Changing a nanobody against a plasmid stabilization protein

The target is a plasmid stabilization protein from Hyphomicrobiales.

Target sequence: MIVVLTNEAKADLERIGDFIAADNPRRAETFIAELLDRCLRLAEMPQAYPLIPRYEQSGIRRRPYENYLVFYRVTQTRVEILHILNGAQDYESILFPQS

Starting nanobody, numbered sequentially along the chain: QVQLVESGGGLVQAGGSLRLSCAASGSILFILEMGWYRQAPGKQREVVATSGRFGSPKYADSVKGRFTISRDNDKNTVDLQMNNLKPEDTADYYCRANATSTTSPPRDYWGQGTQVTVSS

Computed backbone of the complex, before any changes:
């Protein structure tokens, strides 16, 4: 089973890295590597982390790391990383935009 | 599978310029660092310049002010502009990427190298 990043998740990683790098470029690199490692390890037990409460039918799960949440879904062949967002954000509006 | 392909090497007179290019392709998840290394006959491979995804480029003291590394994250390429070349710059030049593949944690990938010869 392979892990893939959506374009949105890649943009999230770049934003997180740039934010940390404003004060500590070395820590930005190590932290992004830590997040990527956590993304890759999801393939070992893809269903280990819970579905989002009230949005269980979306199939989207969340895996915490530090102040961030890794949002992903599992298909038959891959783990798709959809977003990586700060847990203090209104991430439900980002993941589930309603009209 | 991550693959690196270098280009741009060749023969140049001292004081001249060359531009090396390296493109990464394959099952790439995220590239954390790209850089250029070189090895002259009978010497150990040494770092020339590196570019991390977040932060400023770093250069060997012997090339500062003469060489410029640039990176394009959309194309997964890294270039090395080499100006005011000296015979001491003669070496095989290797591209390196530290990257996460779709199945593997961060590791180093290397190109096959491109020869730069600087004649006096």
């Amino acid at each position: 089973m392979i892990v893939v990043l959506t374009n949105e998740a890649k943009a999230d990683l770049e934003r997180i890295g740039d934010f940390i790098a404003a004060d500590n470029p070395r820590r930005a690199e190590t932290f992004i590597a830590e997040l990527l490692d956590r993304c890759l390890r999801l393939a070992e037990m893809p269903q280990a982390y819970p579905l989002i409460p009230r949005y269980e039918q979306s199939g989207i799960r969340r895996r915490p790391y530090e102040n961030y949440l890794v949002f992903y879904r599992v298909t038959q062949t891959r783990v798709e990383i959809l977003h990586i967002l700060n847990g203090a954000q209104d991430y439900e509006s980002i993941l589930f935009p309603q009209s | 599978q991550v693959q690196l392909v270098e280009s741009g090497g060749g023969l140049v007179q001292a004081g001249g310029s060359l531009r090396l290019s390296c493109a990464a392709s394959g099952s790439i998840l995220f590239i954390l660092e790209m850089g250029w290394y070189r090895q002259a006959p009978g010497k150990q491979r040494e770092v020339v310049a590196t570019s991390g995804r977040f932060g400023s480029p770093k250069y060997a003291d012997s090339v500062k002010g003469r060489f410029t590394i640039s990176r394009d994250n959309d194309k997964n390429t890294v270039d090395l502009q080499m100006n005011n070349l000296k015979p001491e710059d003669t070496a095989d030049y290797y591209c390196r990427a530290n990257a996460t593949s779709t199945t593997s944690p961060p590791r180093d990938y290397w190109g096959q190298g491109t020869q730069v010869t600087v004649s006096s």

All structures and outcomes here are computed rather than measured, with each change judged from its predicted interface.

Suppose we swap T102Y and S104W into the binder's CDR3. Would that be an upgrade for binding?

Result: No, a large predicted downgrade. Originally, T102 makes a backbone-to-backbone hydrogen bond with target V3, and S104 grazes target L40. The variant cannot be placed reliably on the target. Two bulky rings may crowd this edge of the interface, but we cannot blame either alone. The starting sequence remains our working design.

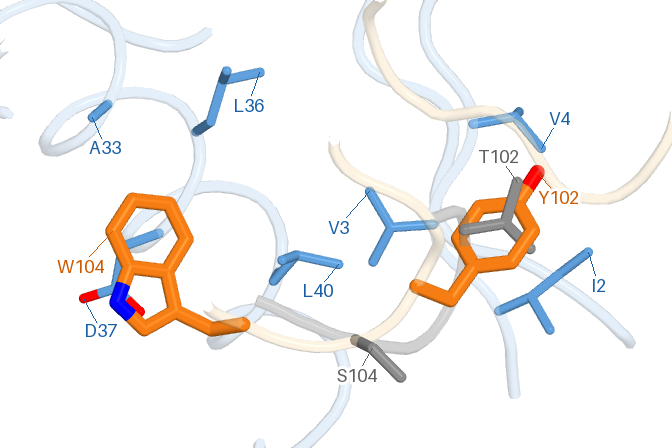
T102Y and S104W near target V3 and L40, with old side chains gray, new ones orange and target residues blue. These views use one predicted model apiece and draw its polar contacts as dashes; some don't hold up in repeat predictions, and the text doesn't count them.

What consequence does L29P, in CDR1, have for binding?

Result: Hardly any; predicted binding is about the same. Leucine rests against a hydrophobic patch of target V4, L5, L36 and L40. Proline keeps only L5, and binder T100 also loses target L40. The contacts do not explain why this costs so little, though the patch apparently need not be fully covered. We keep leucine.

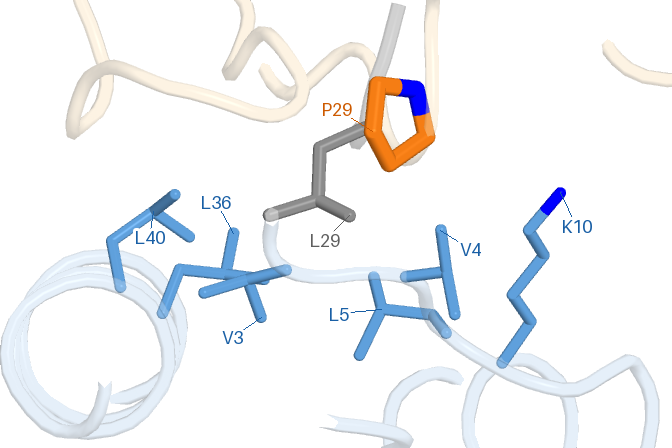
L29P beside target V4, L5, L36 and L40.

Up, down or flat: where does binding go after R53W, in CDR2?

Result: Far down, in the prediction. Arginine forms a salt bridge with target E14. Tryptophan lies against that glutamate but cannot pair with its charge, and binder F54 loses its own contact with it. The missing salt bridge is a likely cause, and R53 stays.

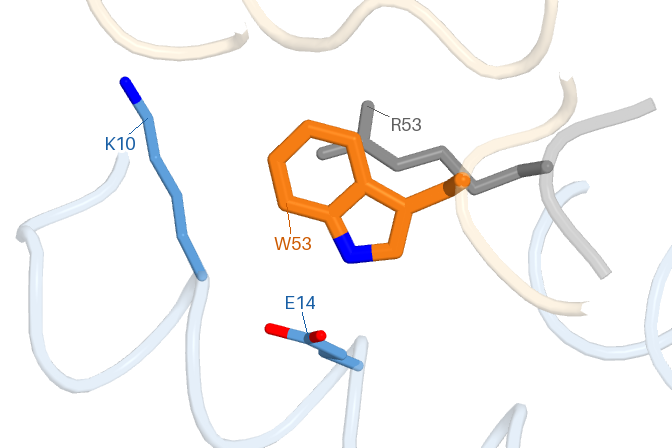
R53W with target K10 and E14.

Would an L29Y variant outcompete the working design for the target?

Result: No, it is predicted to lose badly. Tyrosine hydrogen-bonds to the backbone of target V3 and V4 and lies along that strand, but gives up leucine's contacts with the target helix at L36 and L40. Binder F30 gains target E14, while binder F54 loses target D18. Since proline shed the same helix contacts harmlessly, the ring's bulk seems the likelier problem.

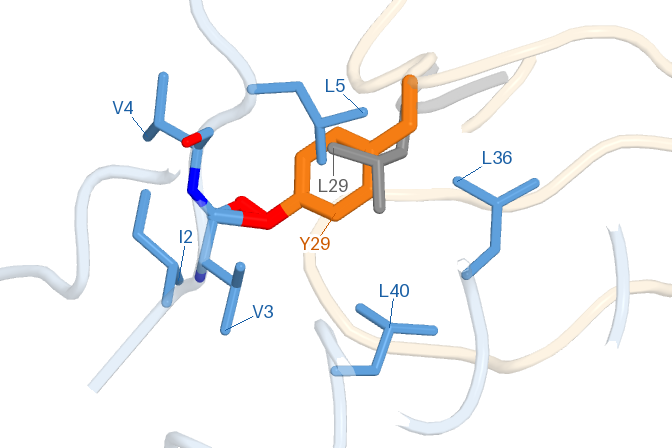
L29Y among target V3, V4, L5, L36 and L40.

Suppose R53K and F54L go into CDR2 together. Is that an upgrade?

Result: No, a steep downgrade in modelled binding. In the working design, R53 pairs with target E14, and the F54 ring nestles among target E14, G17, D18, A28, E29 and I32. The variant has no dependable bound structure. Charge and hydrophobicity are both conserved, which suggests that reach or shape matters at one or both positions.

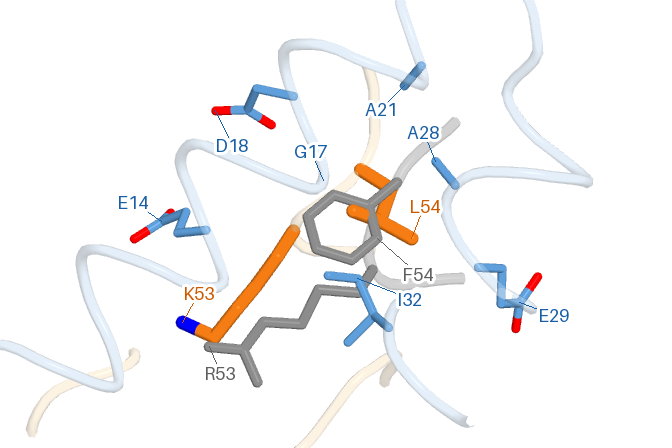
R53K and F54L near target E14, G17, D18, A28 and I32.

What do F30N in CDR1 and S104R in CDR3 do to binding?

Result: Predicted binding becomes much weaker. F30 sits among the hydrophobic target residues L5, L13, I32 and L36, whereas S104 only skims target L40. The new arrangement is too uncertain to read. A small polar amide would suit that greasy pocket poorly, although this trial does not separate the two changes.

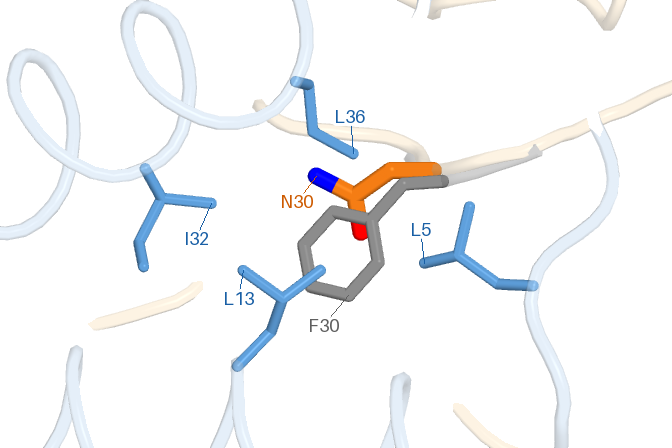
F30N with target L5, L13, I32 and L36.

Is binding up, down or flat after F54A in CDR2 and S101D in CDR3?

Result: Sharply down, as computed, with no trustworthy placement of the binder. Alanine removes the ring that spans the target's helices from G17 to I32. Aspartate adds a charge where serine brushes hydrophobic target L40. Either could hurt, and neither is kept.

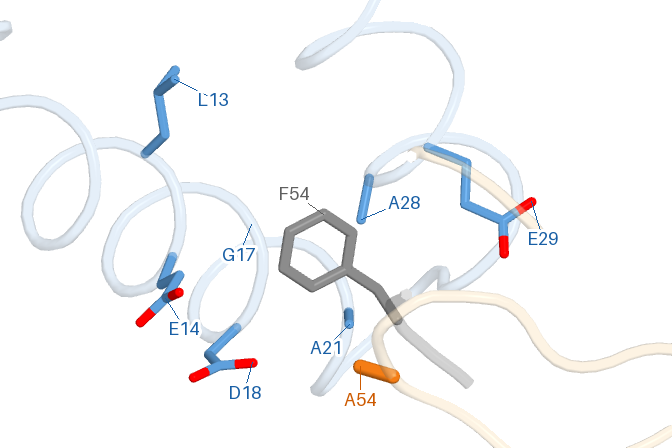
F54A laid onto the earlier design's pose, near target E14, G17, D18 and A28.

Would a variant with N98Y, in CDR3, outcompete the working design?

Result: Yes, plausibly; it is predicted to bind better. Asparagine has no lasting contact with the target, while tyrosine just reaches target E29. Binder F54 lets go of that glutamate, and binder R53 now presses against target E14. The larger side chain may extend the rim of the interface, though so light a touch is only a partial explanation. N98Y joins the working design.

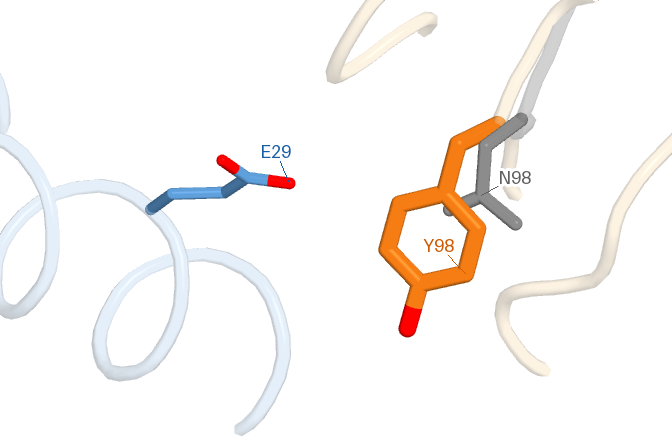
N98Y beside target E29.

Suppose we add I28V in CDR1 and S104K in CDR3. Would that be an upgrade?

Result: Yes, a predicted upgrade. Neither residue at position 28 holds a contact with the target, and lysine, like serine, only grazes target L40. Binder R53 loses its added packing against target E14. These contacts do not account for the gain, and we cannot assign it to one change. Both are carried forward.

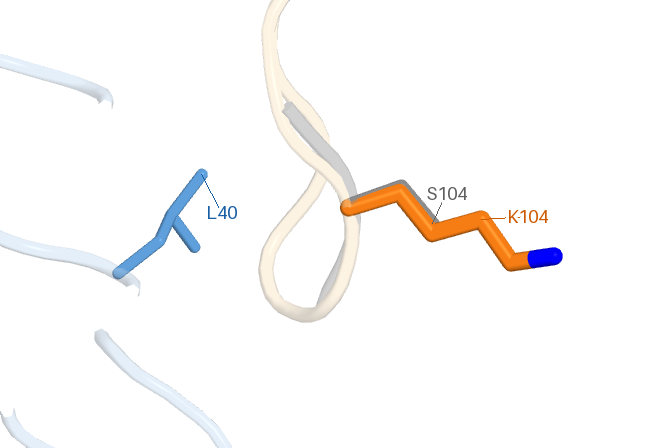
S104K beside target L40.

What happens to binding with F30L in CDR1 and F54G in CDR2?

Result: It is expected to become far weaker. Leucine offers less surface to the pocket of target L5, L13, I32 and L36, and glycine leaves no side chain to cover target G17 and A28. No reliable complex emerges. Losing both rings probably removes much of the hydrophobic core, though their separate shares are unknown.

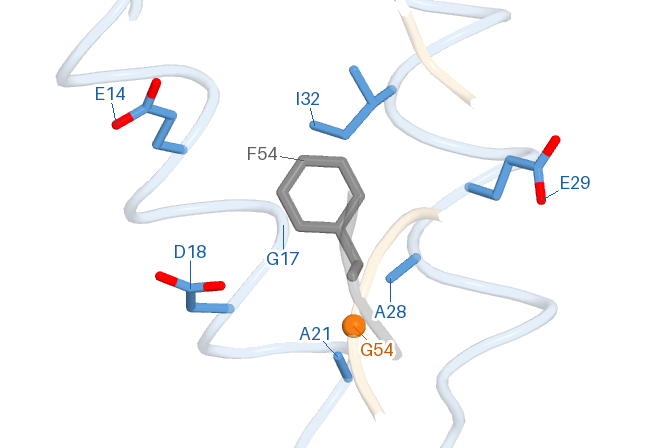
F54G laid onto the earlier design's pose, with target G17, D18, A28 and I32.

Up, down or flat: binding after P106A, in CDR3?

Result: Up, by prediction. Proline rests against target A33, and alanine makes only glancing contact there, so added packing is not the explanation. Releasing proline's backbone constraint may let the loop settle more comfortably. The working design takes on P106A.

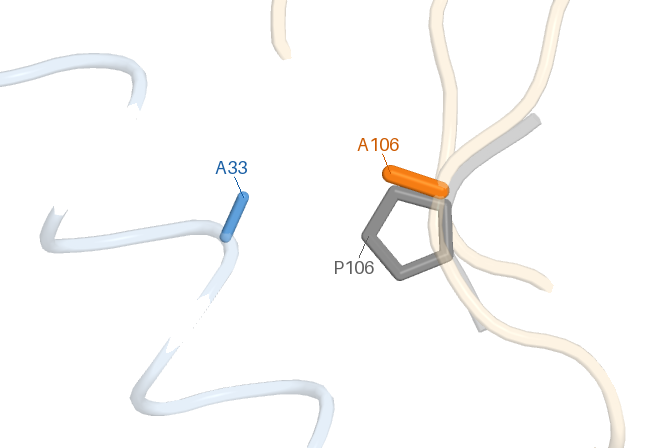
P106A next to target A33.

Would G52A in CDR2 together with T102Q in CDR3 outcompete the working design?

Result: Yes, plausibly, as modelled binding improves. Alanine brushes target E29, where glycine had no steady partner. Glutamine preserves the backbone hydrogen bond to target V3 and also leans on target I2, perhaps thanks to its longer side chain. Either addition could help, and we keep both.

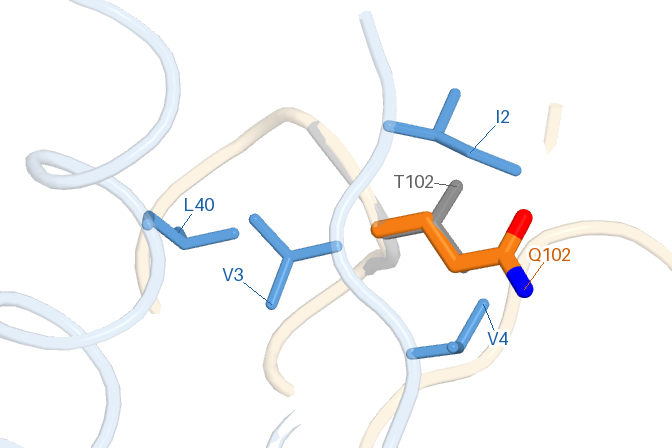
T102Q alongside target I2, V3, V4 and L40.

Suppose someone swaps L32K into CDR1. Is that an upgrade?

Result: No, a major downgrade in predicted binding. Leucine lies across target E29, I32 and A33, of which lysine keeps only A33. Binder T103 gains target I2, but binder L29, F30 and Y98 lose target L36, L5 and E29, respectively. Despite the nearby glutamate, this spot seems to call for compact hydrophobic packing.

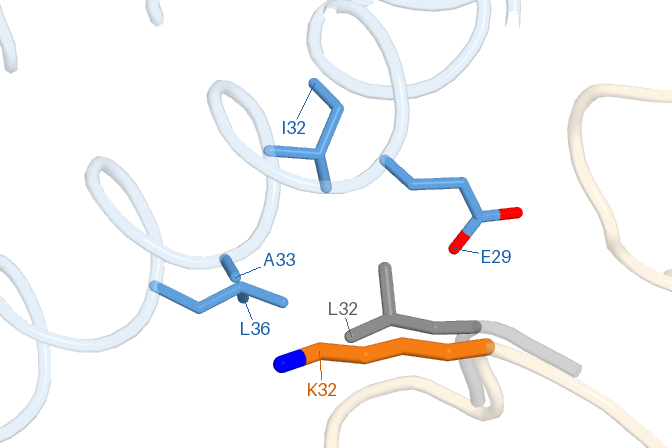
L32K with target E29, I32, A33 and L36.

What consequence does L32Y have at that same position?

Result: Computed binding becomes much weaker. Leucine's fit against target E29, I32 and A33 gives way to a complex too uncertain to interpret. Tyrosine and lysine are both longer and more polar than leucine, so both results are consistent with a snug nonpolar site. The binder keeps L32.

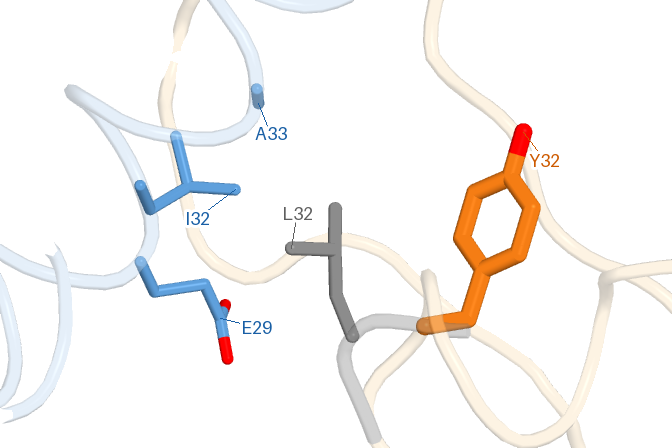
L32Y laid onto the earlier design's pose, beside target E29, I32 and A33.

Does binding go up, down or stay flat when L29Y is made in the present working design?

Result: Far down, the prediction says. Leucine now touches target V3, V4, L5 and L36, and tyrosine trades V4 for L40. Meanwhile binder F30 loses target L5, and binder Q102 loses its backbone hydrogen bond to target V3. The ring reaches the helix this time, but apparently at its neighbours' expense.

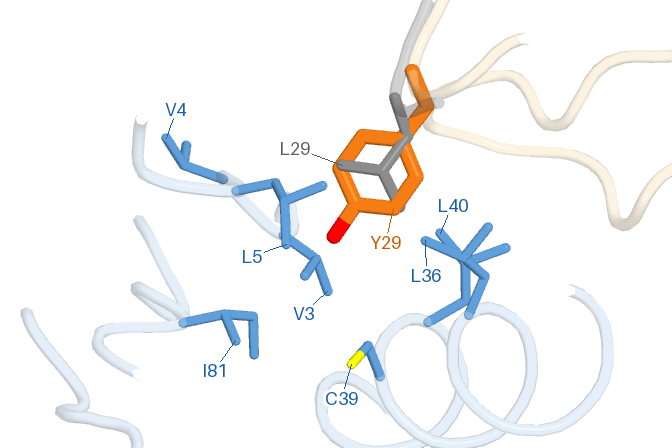
L29Y amid target V3, V4, L5, L36 and L40.

Would the CDR2 variant F54I outcompete the working design?

Result: No, it is expected to lose by a wide margin. Phenylalanine contacts target E14, G17, D18, A28 and I32, while isoleucine retains only G17. CDR1 contacts shift too: F30 exchanges target I32 for K10, and target L36 passes from binder L29 to L32. Hydrophobicity alone seems insufficient here, where a broad, flat ring can span the helices.

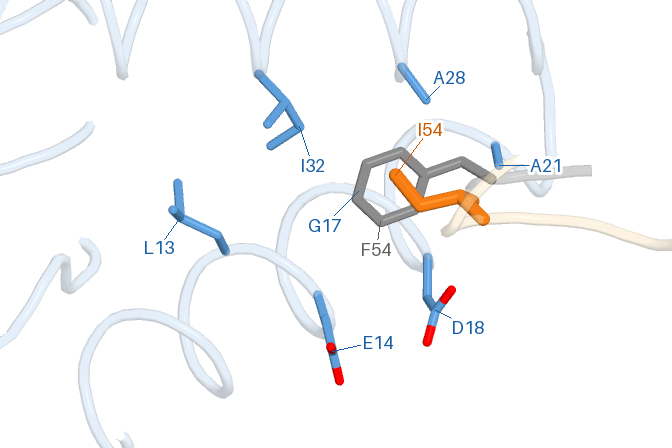
F54I near target E14, G17, D18, A28 and I32.

Suppose L29Y comes paired with T103V in CDR3. Would that be an upgrade?

Result: No, a large modelled downgrade. Tyrosine again trades target V4 for L40, and hydrogen-bonds to the backbone of target V3. Valine keeps threonine's faint touch on target L40 but not on I2. Binder F30, T100 and Q102 lose their packing against target L5, L40 and I2, respectively. Tyrosine is the likelier culprit, since it fares as poorly alone.

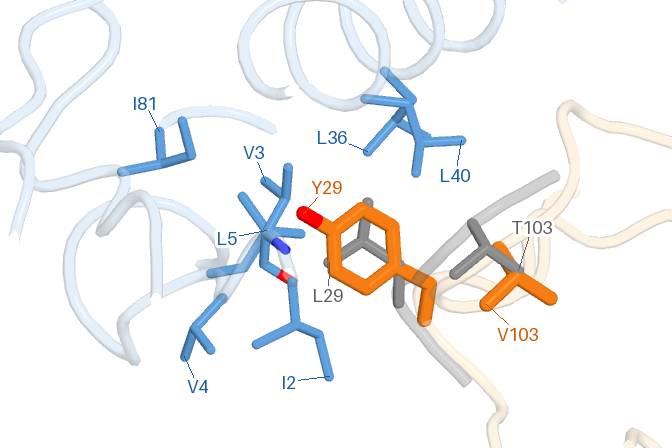
L29Y and T103V with target I2, V3, L5, L36 and L40.

What consequence do F54N in CDR2 and P105T in CDR3 have for binding?

Result: Predicted binding becomes weaker. Asparagine replaces the ring's broad packing with a hydrogen bond to target D18, while threonine, like proline, only skims target D37 and L40. Binder L29, F30 and L32 gain target L40, K10 and L36, respectively, but binder Q102 loses its backbone bond to target V3. The new contacts may partly offset the missing ring, although the two changes cannot be disentangled. Neither is kept.

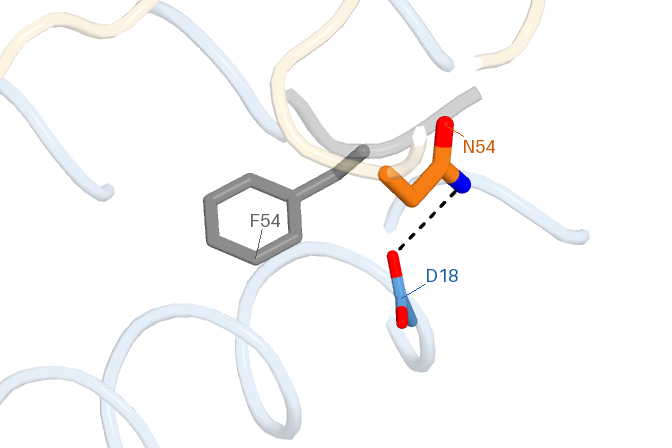
F54N beside target D18, with the old binder laid onto the new pose.

The best design overall carries I28V, G52A, N98Y, T102Q, S104K and P106A, and it is predicted to bind far better than the start, with a confidently modelled interface.

Final sequence: QVQLVESGGGLVQAGGSLRLSCAASGSVLFILEMGWYRQAPGKQREVVATSARFGSPKYADSVKGRFTISRDNDKNTVDLQMNNLKPEDTADYYCRAYATSQTKPARDYWGQGTQVTVSS

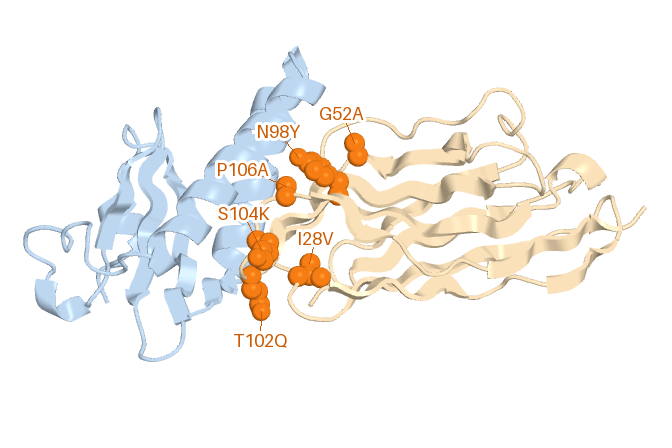
The whole final complex, with the target pale blue, the binder pale orange and the side chains that differ from the start as orange spheres.

So what does this target want from a binder? The predictions favor a hydrophobic core, with phenylalanine at binder position 30 against target L5, L13, I32 and L36, leucine at 32 against target I32 and A33, and phenylalanine at 54 across target G17 and A28. Beside it, they favor arginine at 53 to pair with target E14, and a modest nonpolar residue at 29, where leucine and proline fare alike.

The predicted gains come from changes around that core. Tyrosine at binder position 98, against target E29, and alanine at 106 each help alone, while V28 with K104 and A52 with Q102 are supported only as pairs. The favored CDR3 rests T100 on target L36 and L40 and bonds the backbone of Q102 to target V3. The predictions argue against tyrosine at 29, lysine or tyrosine at 32, tryptophan at 53 and giving up the ring at 54, even where the replacement offers a new hydrogen bond.